Student: How does an antibody grip a site where a few hydrophobic side chains lie among asparagines and charges of both signs? Polar groups give up water when buried and need new partners. The target is the anti-sigma B factor antagonist from Mucilaginibacter: MINIYKEDDANLLLNLDIQDANMGHADEFKAELTRLFDTHQRKKLILNFAHVQYIDSSFLGALVSVLKYVISFKSDIVLVGLRKDIHNLFALIRLDKVFKIYENFNEALA

The starting antibody Fv is: VH: QVQLQESGPGLVKPSQTLSLTCSFSGFSLTTYSNAVGWIRQPSGKGLEWLAHINYEDRKYYNPSLKSRLTISKDTSKNQVSLKITSVTAADTAVYFCAHSDNLIWVLDYWGQGTLVTVSS VL: DIQMTQSTSSLSASVGDRVTITCRASQSVKIALNWYQQKPGKAVKLLIYYTDSLQSGVPSRFSGSGSGTDYTLTISSLQQEDFATYFCQQSLRLPFTFGQGTKLEIK

Predicted starting complex, target first:
């Protein structure tokens, strides 16, 4: 469900290729994102949410769990391409204060 | 198939406003990640990015020209417009519009360009 | 603004040659470096984006490489249709900026 788009010396750019980021995907997402982090020199993750149309609390919990893990290695998860309604949900539950969010990969890289 | 075509006045007098239209097909400026940009090329010179407008009506301008530029879209007509006020001979150029993927900021499809000459 | 420099303005080559065109940025542009081809009377064509990604429909003889401030476009075996002007462009920060161009001419 997670595909590598690009990689440089400091960043791993990833596409999240699901529309419904729900409980049914949460455990696999957490495992796959953690594996990609651990096998790619623990680089900063830039995760593209452009295809995500729906997200629930289980998936959000998985995402936050991986963030806590990567922060322990002094790395980060940065989000790009959030649809307006998904971004509004993040703001409502204050996850926009927890994650760095940009419109595109270029701003996340800069 | 993505296609873009510029149209403009050909000749504009100094101090007037230059108006350009980009007509496009094969995508919509209401659809996620689509954007249209304007780039110009003075004769025998390099390319200069002018402005972008994206699917959310977010607008980006080259700071060196920002006070003179206005970009807008008409999504029902699949058109983007660029206006440049107070033109001088330095604004003589071929003007291109191009499709951009807003997610990666690439200019992946370009029009053929339209020549605009600023002359008395 | 990030200045993009193509130190060679013109390059002569023969069909079949391996050609390398260079581009330098005034500061790091990371992966956000793109290459375009321009022929007289034709639309500008994207060749390479994000340093080394080949645009759909572009022949595999074109490749890109580089990092930080130094980037190259390589044509592994020059063809007749490849005689054109080539521009690099950074898309890391606004304003987007282009190199001055390298004109590739037939020898």

Tutor: It has to match both shape and chemistry. Every structure and binding effect here is a model prediction, not an experimental finding. Numbering is sequential along each chain. We call antibody residues heavy or light; all others belong to the target.

Student: Light Arg93 rests against target Ala110. Is the light R93L variant worse at binding than the starting design?

Tutor: Yes, it is predicted to be worse. Leucine hardly reaches Ala110, although heavy Asn102 gains a backbone hydrogen bond to Asn104. Arginine's length may matter.

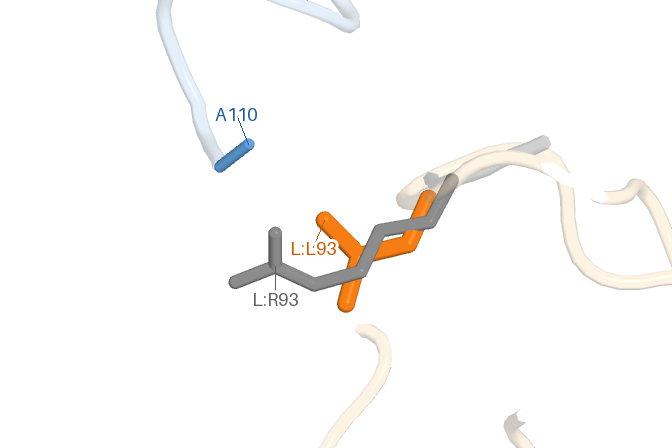
Light R93L beside target Ala110, with the old side chain gray, the new one orange and the target blue. Each close-up shows one of several predicted models, with close polar atoms joined by dashes; some don't hold up in repeat predictions, and the text doesn't count them.

Student: Heavy Ile104 touches Tyr5 and makes a backbone hydrogen bond to Asn106, while heavy Trp105 covers Asn104, Asn106 and Glu107. Is heavy I104T with W105G enhancing, neutral or detrimental?

Tutor: Detrimental, by prediction. Threonine keeps isoleucine's contacts, but glycine only grazes Asn106, and heavy Tyr32 loses Gly81. Removing the large ring is a plausible cause, though neither substitution is isolated.

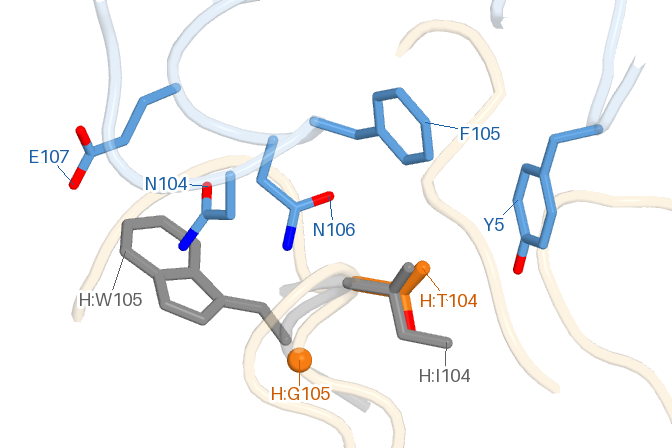
Heavy I104T and W105G with target Tyr5, Asn104, Asn106 and Glu107.

Student: If that tryptophan alone changes, through heavy W105Y, which way would binding move?

Tutor: Probably nowhere; the prediction stays flat. Tyrosine touches and hydrogen-bonds to Asn104, perhaps offsetting the lost packing on Asn106 and Glu107. Tryptophan stays.

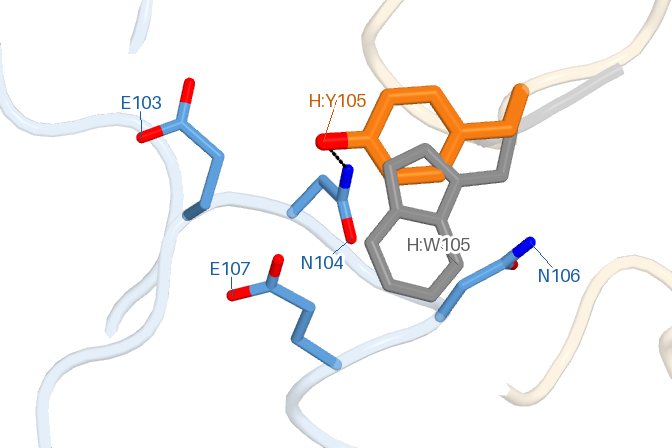
Heavy W105Y with target Glu103, Asn104, Asn106 and Glu107.

Student: Light Asp52 forms a salt bridge with Lys6. Would light D52N, with heavy W105R at that same tryptophan, be a step backward?

Tutor: Yes, predicted binding worsens greatly, and no reliable pose emerges. Asparagine lacks the charge that pairs with Lys6, which may be costly, but either substitution could be responsible.

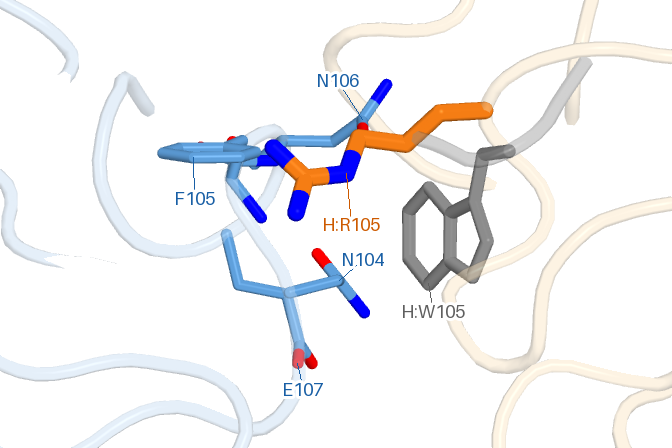
Heavy W105R laid onto the earlier pose, near target Asn104, Asn106 and Glu107.

Student: Back to light Arg93, against Ala110. Is binding enhanced by light R93I?

Tutor: No, it is diminished in the model. Like leucine, isoleucine only brushes Ala110, suggesting that shorter, branched side chains cannot replace arginine's reach.

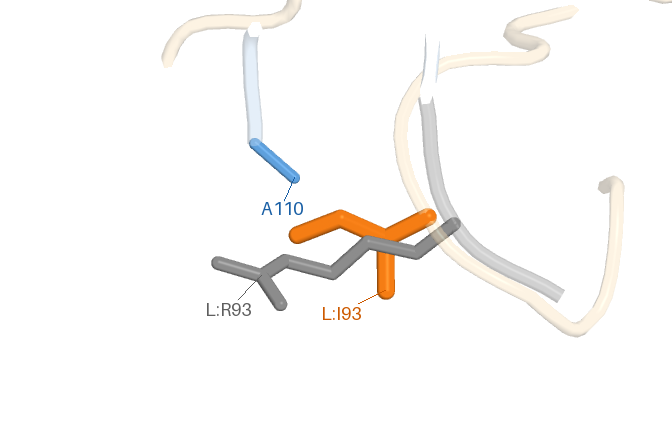
Light R93I beside target Ala110.

Student: Light Ala32 grazes Asn106. Light Tyr50 hydrogen-bonds to that residue and also contacts Tyr5, Lys6 and Phe105. Your verdict on light A32H with Y50N: tighter, looser or the same?

Tutor: Much looser, as computed, with no trustworthy pose. Asparagine probably cannot cover the ring's broad footprint, and histidine may crowd Asn106.

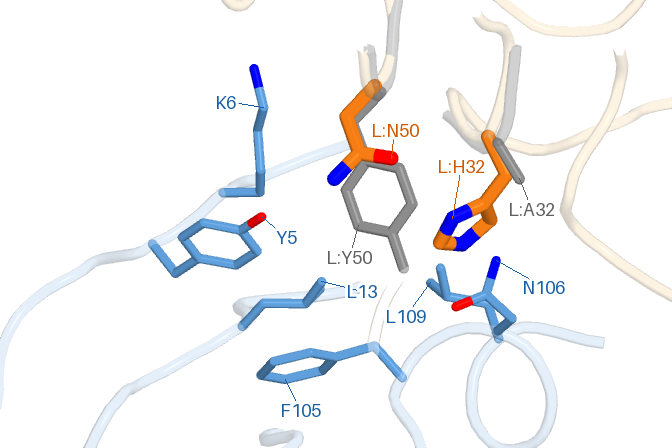
Light A32H and Y50N laid onto the earlier pose, near target Tyr5, Lys6 and Asn106.

Student: Light Leu92 lies against Leu109 and Ala110. Is light L92W, with heavy W105Y over Asn104, worse than the best design so far?

Tutor: Yes, predicted binding is far worse, and the pose is uncertain. Heavy W105Y alone is neutral, which implicates light L92W. Tryptophan may be too bulky beside the target's last two residues.

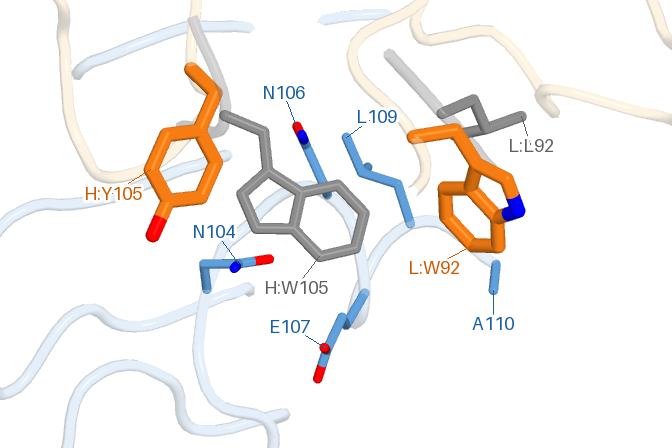
Light L92W and heavy W105Y with target Asn104, Asn106, Leu109 and Ala110.

Student: Heavy Leu103 contacts Asn48 and Phe105, pairing backbones with the latter, and heavy Ile104 touches Tyr5. How would you classify heavy L103N with I104V?

Tutor: Strongly detrimental in the model. Valine keeps isoleucine's contacts, whereas asparagine keeps the backbone bond but loses leucine's packing. New hydrogen bonds from heavy Asn102 do not compensate, so nonpolar contact with Phe105 seems important.

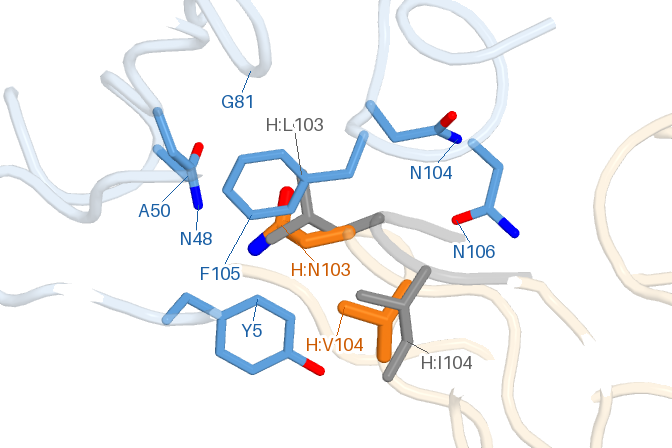
Heavy L103N and I104V with target Tyr5, Asn48 and Phe105.

Student: Suppose heavy I104V, beside Tyr5, comes with heavy W105R, replacing the ring over Asn104, Asn106 and Glu107. Where would binding go?

Tutor: It is expected to stay level, so neither is kept. Valine holds its contacts, while arginine covers the same three residues and adds salt bridges to Glu103 and Glu107, for no net gain. This tolerance points toward light D52N and heavy L103N as the earlier liabilities.

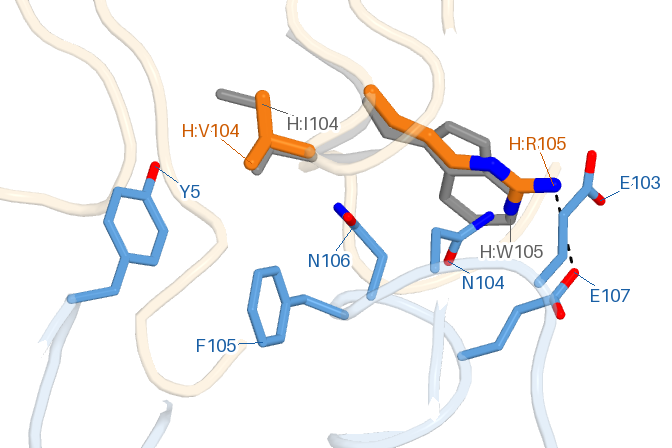
Heavy I104V and W105R with target Tyr5, Glu103 and Glu107.

Student: Does light L92P, replacing the leucine against Leu109 and Ala110, enhance binding?

Tutor: No, predicted binding is greatly diminished, with no dependable pose. Proline may distort the loop. Given the tryptophan result too, this spot seems to need leucine's shape as well as its hydrophobicity.

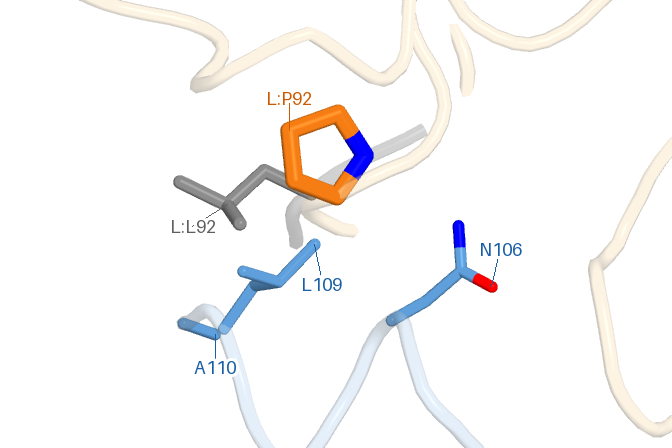
Light L92P with target Asn106, Leu109 and Ala110.

Student: Heavy Glu56 sits close to target Glu103, another negative charge. Is heavy E56R tighter, looser or the same?

Tutor: Tighter, by prediction, and it becomes the best design so far. Arginine forms a salt bridge with Glu103 and hydrogen-bonds to the backbone of Leu82. Turning repulsion into attraction probably explains the gain.

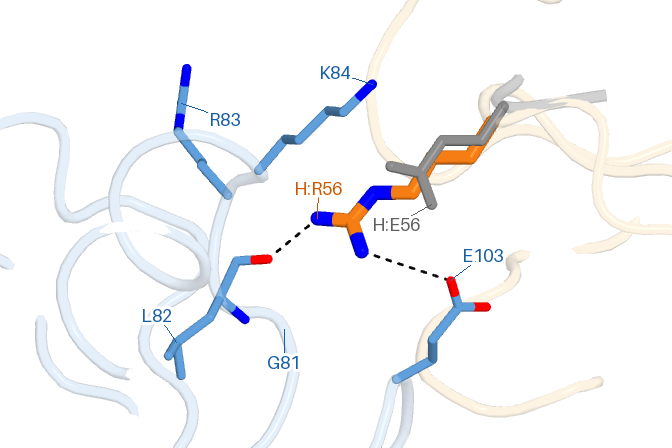
Heavy E56R with target Leu82 and Glu103.

Student: Heavy Asp101 and heavy Leu107 have no lasting target contact. Is heavy D101K with L107F worse than the new best design?

Tutor: Yes, it is modelled as worse. Neither new residue engages the target, and a backbone bond to Asn106 shifts from heavy Ile104 to heavy Trp105. The contacts do not clearly explain the loss.

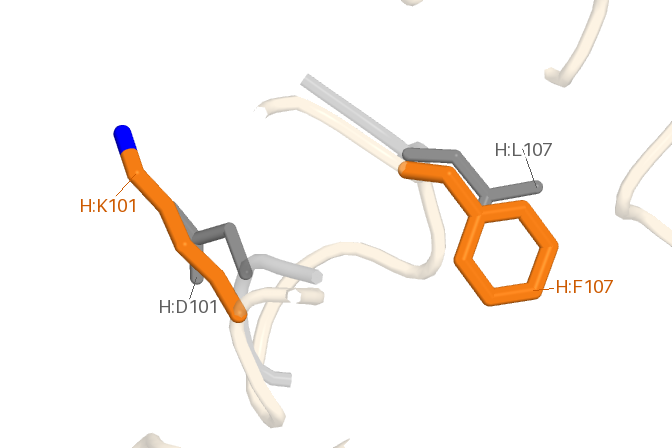
Heavy D101K and L107F, with no target residue close enough to draw.

Student: Light Lys30 hydrogen-bonds to the backbone of Leu109, and light Tyr49, in the framework, skims Tyr5. Is light K30F with Y49I enhancing, neutral or detrimental?

Tutor: Severely detrimental, as predicted, and the pose is unresolved. Phenylalanine's side chain cannot donate that hydrogen bond, and isoleucine might unsettle neighboring light Tyr50. Their effects cannot be separated.

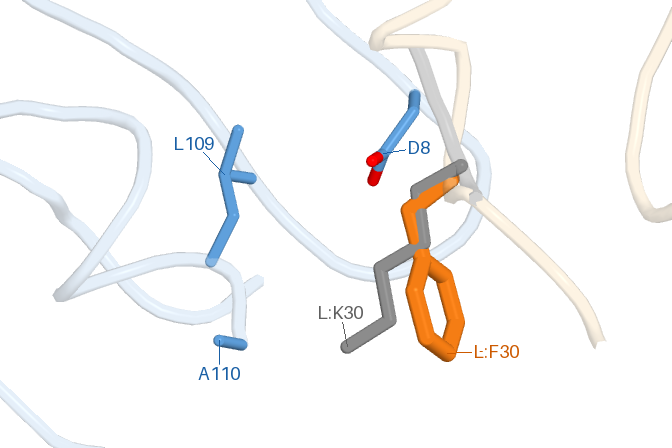
Light K30F laid onto the earlier pose, near target Asp8, Leu109 and Ala110.

Student: Heavy Tyr32 now touches Ala50, and light Ile31 meets Lys6, Asp8 and Leu109. With heavy Y32W and light I31K, which way would binding move?

Tutor: Most likely far downward; the model finds no convincing pose. A lysine beside Lys6 and Leu109 could bring repulsion and poorer packing despite nearby Asp8, or the tryptophan may not fit.

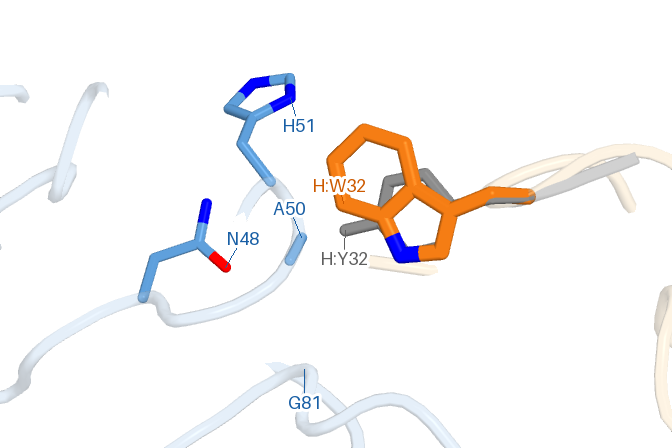
Heavy Y32W laid onto the earlier pose, near target Asn48, Ala50, His51 and Gly81.

Student: Would heavy I104V with W105G, changing the pair that covers Tyr5 and the Asn106 region, be a step backward?

Tutor: Yes, a large one in predicted binding, leaving no credible pose. Valine is tolerated beside arginine, while both glycine variants suffer. Glycine probably removes needed contact and loosens the loop.

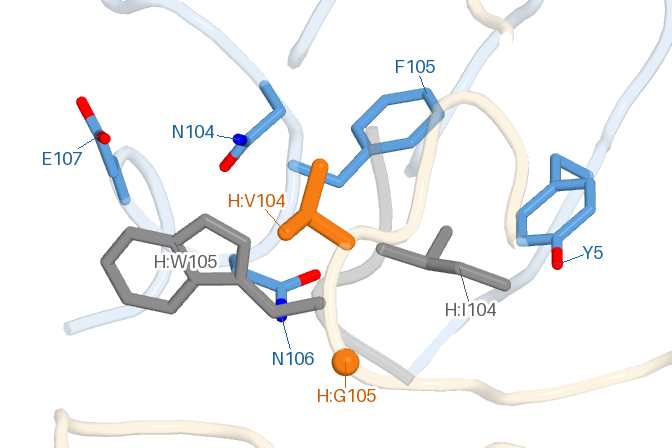
Heavy I104V and W105G with target Tyr5, Asn104, Asn106 and Glu107.

Student: Heavy Arg56 holds Leu82 and Glu103, while light Thr51 has no steady contact. Is binding enhanced by heavy R56E with light T51V?

Tutor: No, the model has it diminished. Glutamate loses both interactions and again faces Glu103, while valine stays out of contact. That supports the charge explanation, and arginine stays.

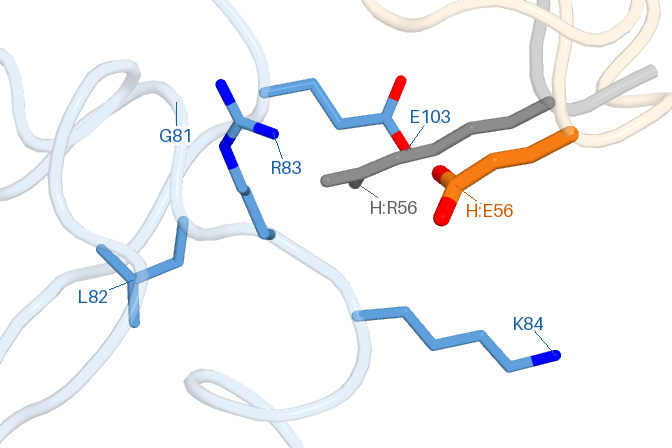
Heavy R56E with target Leu82 and Glu103.

Student: Heavy Trp105 still covers Asn104, Asn106 and Glu107. Light Tyr50 touches Tyr5 and Lys6 and hydrogen-bonds to Asn106. Your verdict on heavy W105Q with light Y50W?

Tutor: Tighter, as computed, and both carry forward. Glutamine hydrogen-bonds to Asn104 and Asn106, an amide meeting amides. Light Trp50 spreads onto Leu13, Phe105 and Leu109 and makes a backbone hydrogen bond to Lys6. Some other bonds to Asn106 disappear, and either substitution could supply the gain.

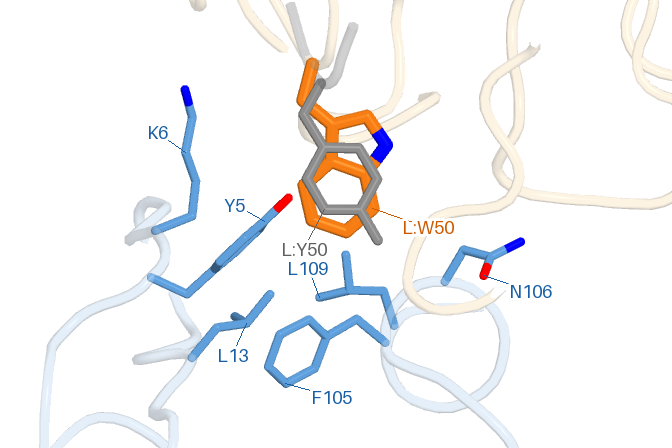
Light Y50W with target Tyr5, Lys6, Leu13, Phe105, Asn106 and Leu109.

Student: Heavy Ser100 has no stable target contact, and light Trp50 has that broad footprint. Is heavy S100R with light W50Y worse than the best design so far?

Tutor: No, it is predicted to be better, and both are kept. Tyrosine gives up Phe105 and Leu109 but regains its hydrogen bond to Asn106. Heavy Tyr32 and heavy Tyr55 gain hydrogen bonds to Glu103, while heavy Asn54 loses one. Heavy Arg100 makes no steady contact, so any contribution is presumably indirect, through loop shape or charge.

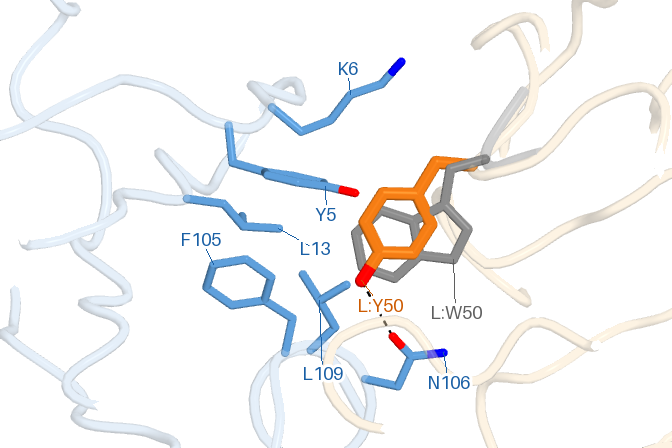
Light W50Y with target Tyr5, Lys6, Leu13 and Asn106.

Student: Which design is best overall?

Tutor: The one carrying heavy E56R, S100R and W105Q, with the original light chain. It has a confidently modelled interface and is predicted to bind far better than the start: VH: QVQLQESGPGLVKPSQTLSLTCSFSGFSLTTYSNAVGWIRQPSGKGLEWLAHINYRDRKYYNPSLKSRLTISKDTSKNQVSLKITSVTAADTAVYFCAHRDNLIQVLDYWGQGTLVTVSS VL: DIQMTQSTSSLSASVGDRVTITCRASQSVKIALNWYQQKPGKAVKLLIYYTDSLQSGVPSRFSGSGSGTDYTLTISSLQQEDFATYFCQQSLRLPFTFGQGTKLEIK

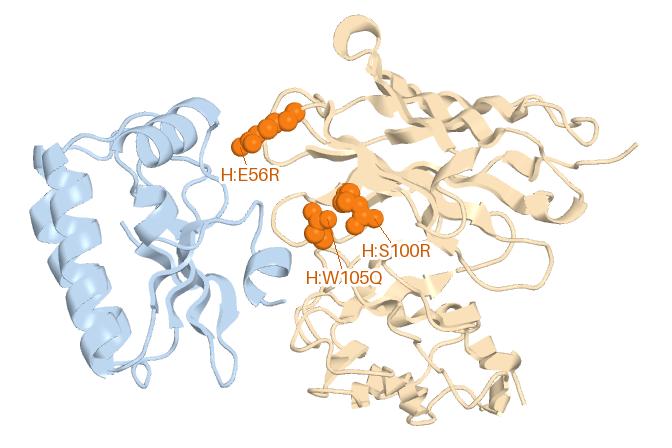
The final complex, with the target pale blue, the binder pale orange and side chains that differ from the start as orange spheres.

Student: What does this target want from a binder?

Tutor: In the heavy chain, the predictions favor positive charge or hydrogen-bond donors around target Glu103. Heavy Arg56 is the clearest case, although in the final model it keeps only its bond to Leu82, so removing repulsion may matter more than the salt bridge. They also favor nonpolar heavy Leu103 against Phe105, isoleucine or possibly valine at heavy 104 against Tyr5, and a side chain at heavy 105 that reaches Asn104. That one need not be aromatic.

In the light chain, they favor an aromatic ring at position 50 over Tyr5 and Lys6, with light Asp52 pairing with that lysine. Light Ile31 and light Leu92 supply moderate hydrophobic bulk around Leu109, while the long side chains of light Lys30 and light Arg93 reach the target's tail.

They disfavor an acid at heavy 56, asparagine at heavy 103, glycine at heavy 105, proline or tryptophan at light 92, and leucine or isoleucine at light 93. Preferences drawn only from paired substitutions are the least certain.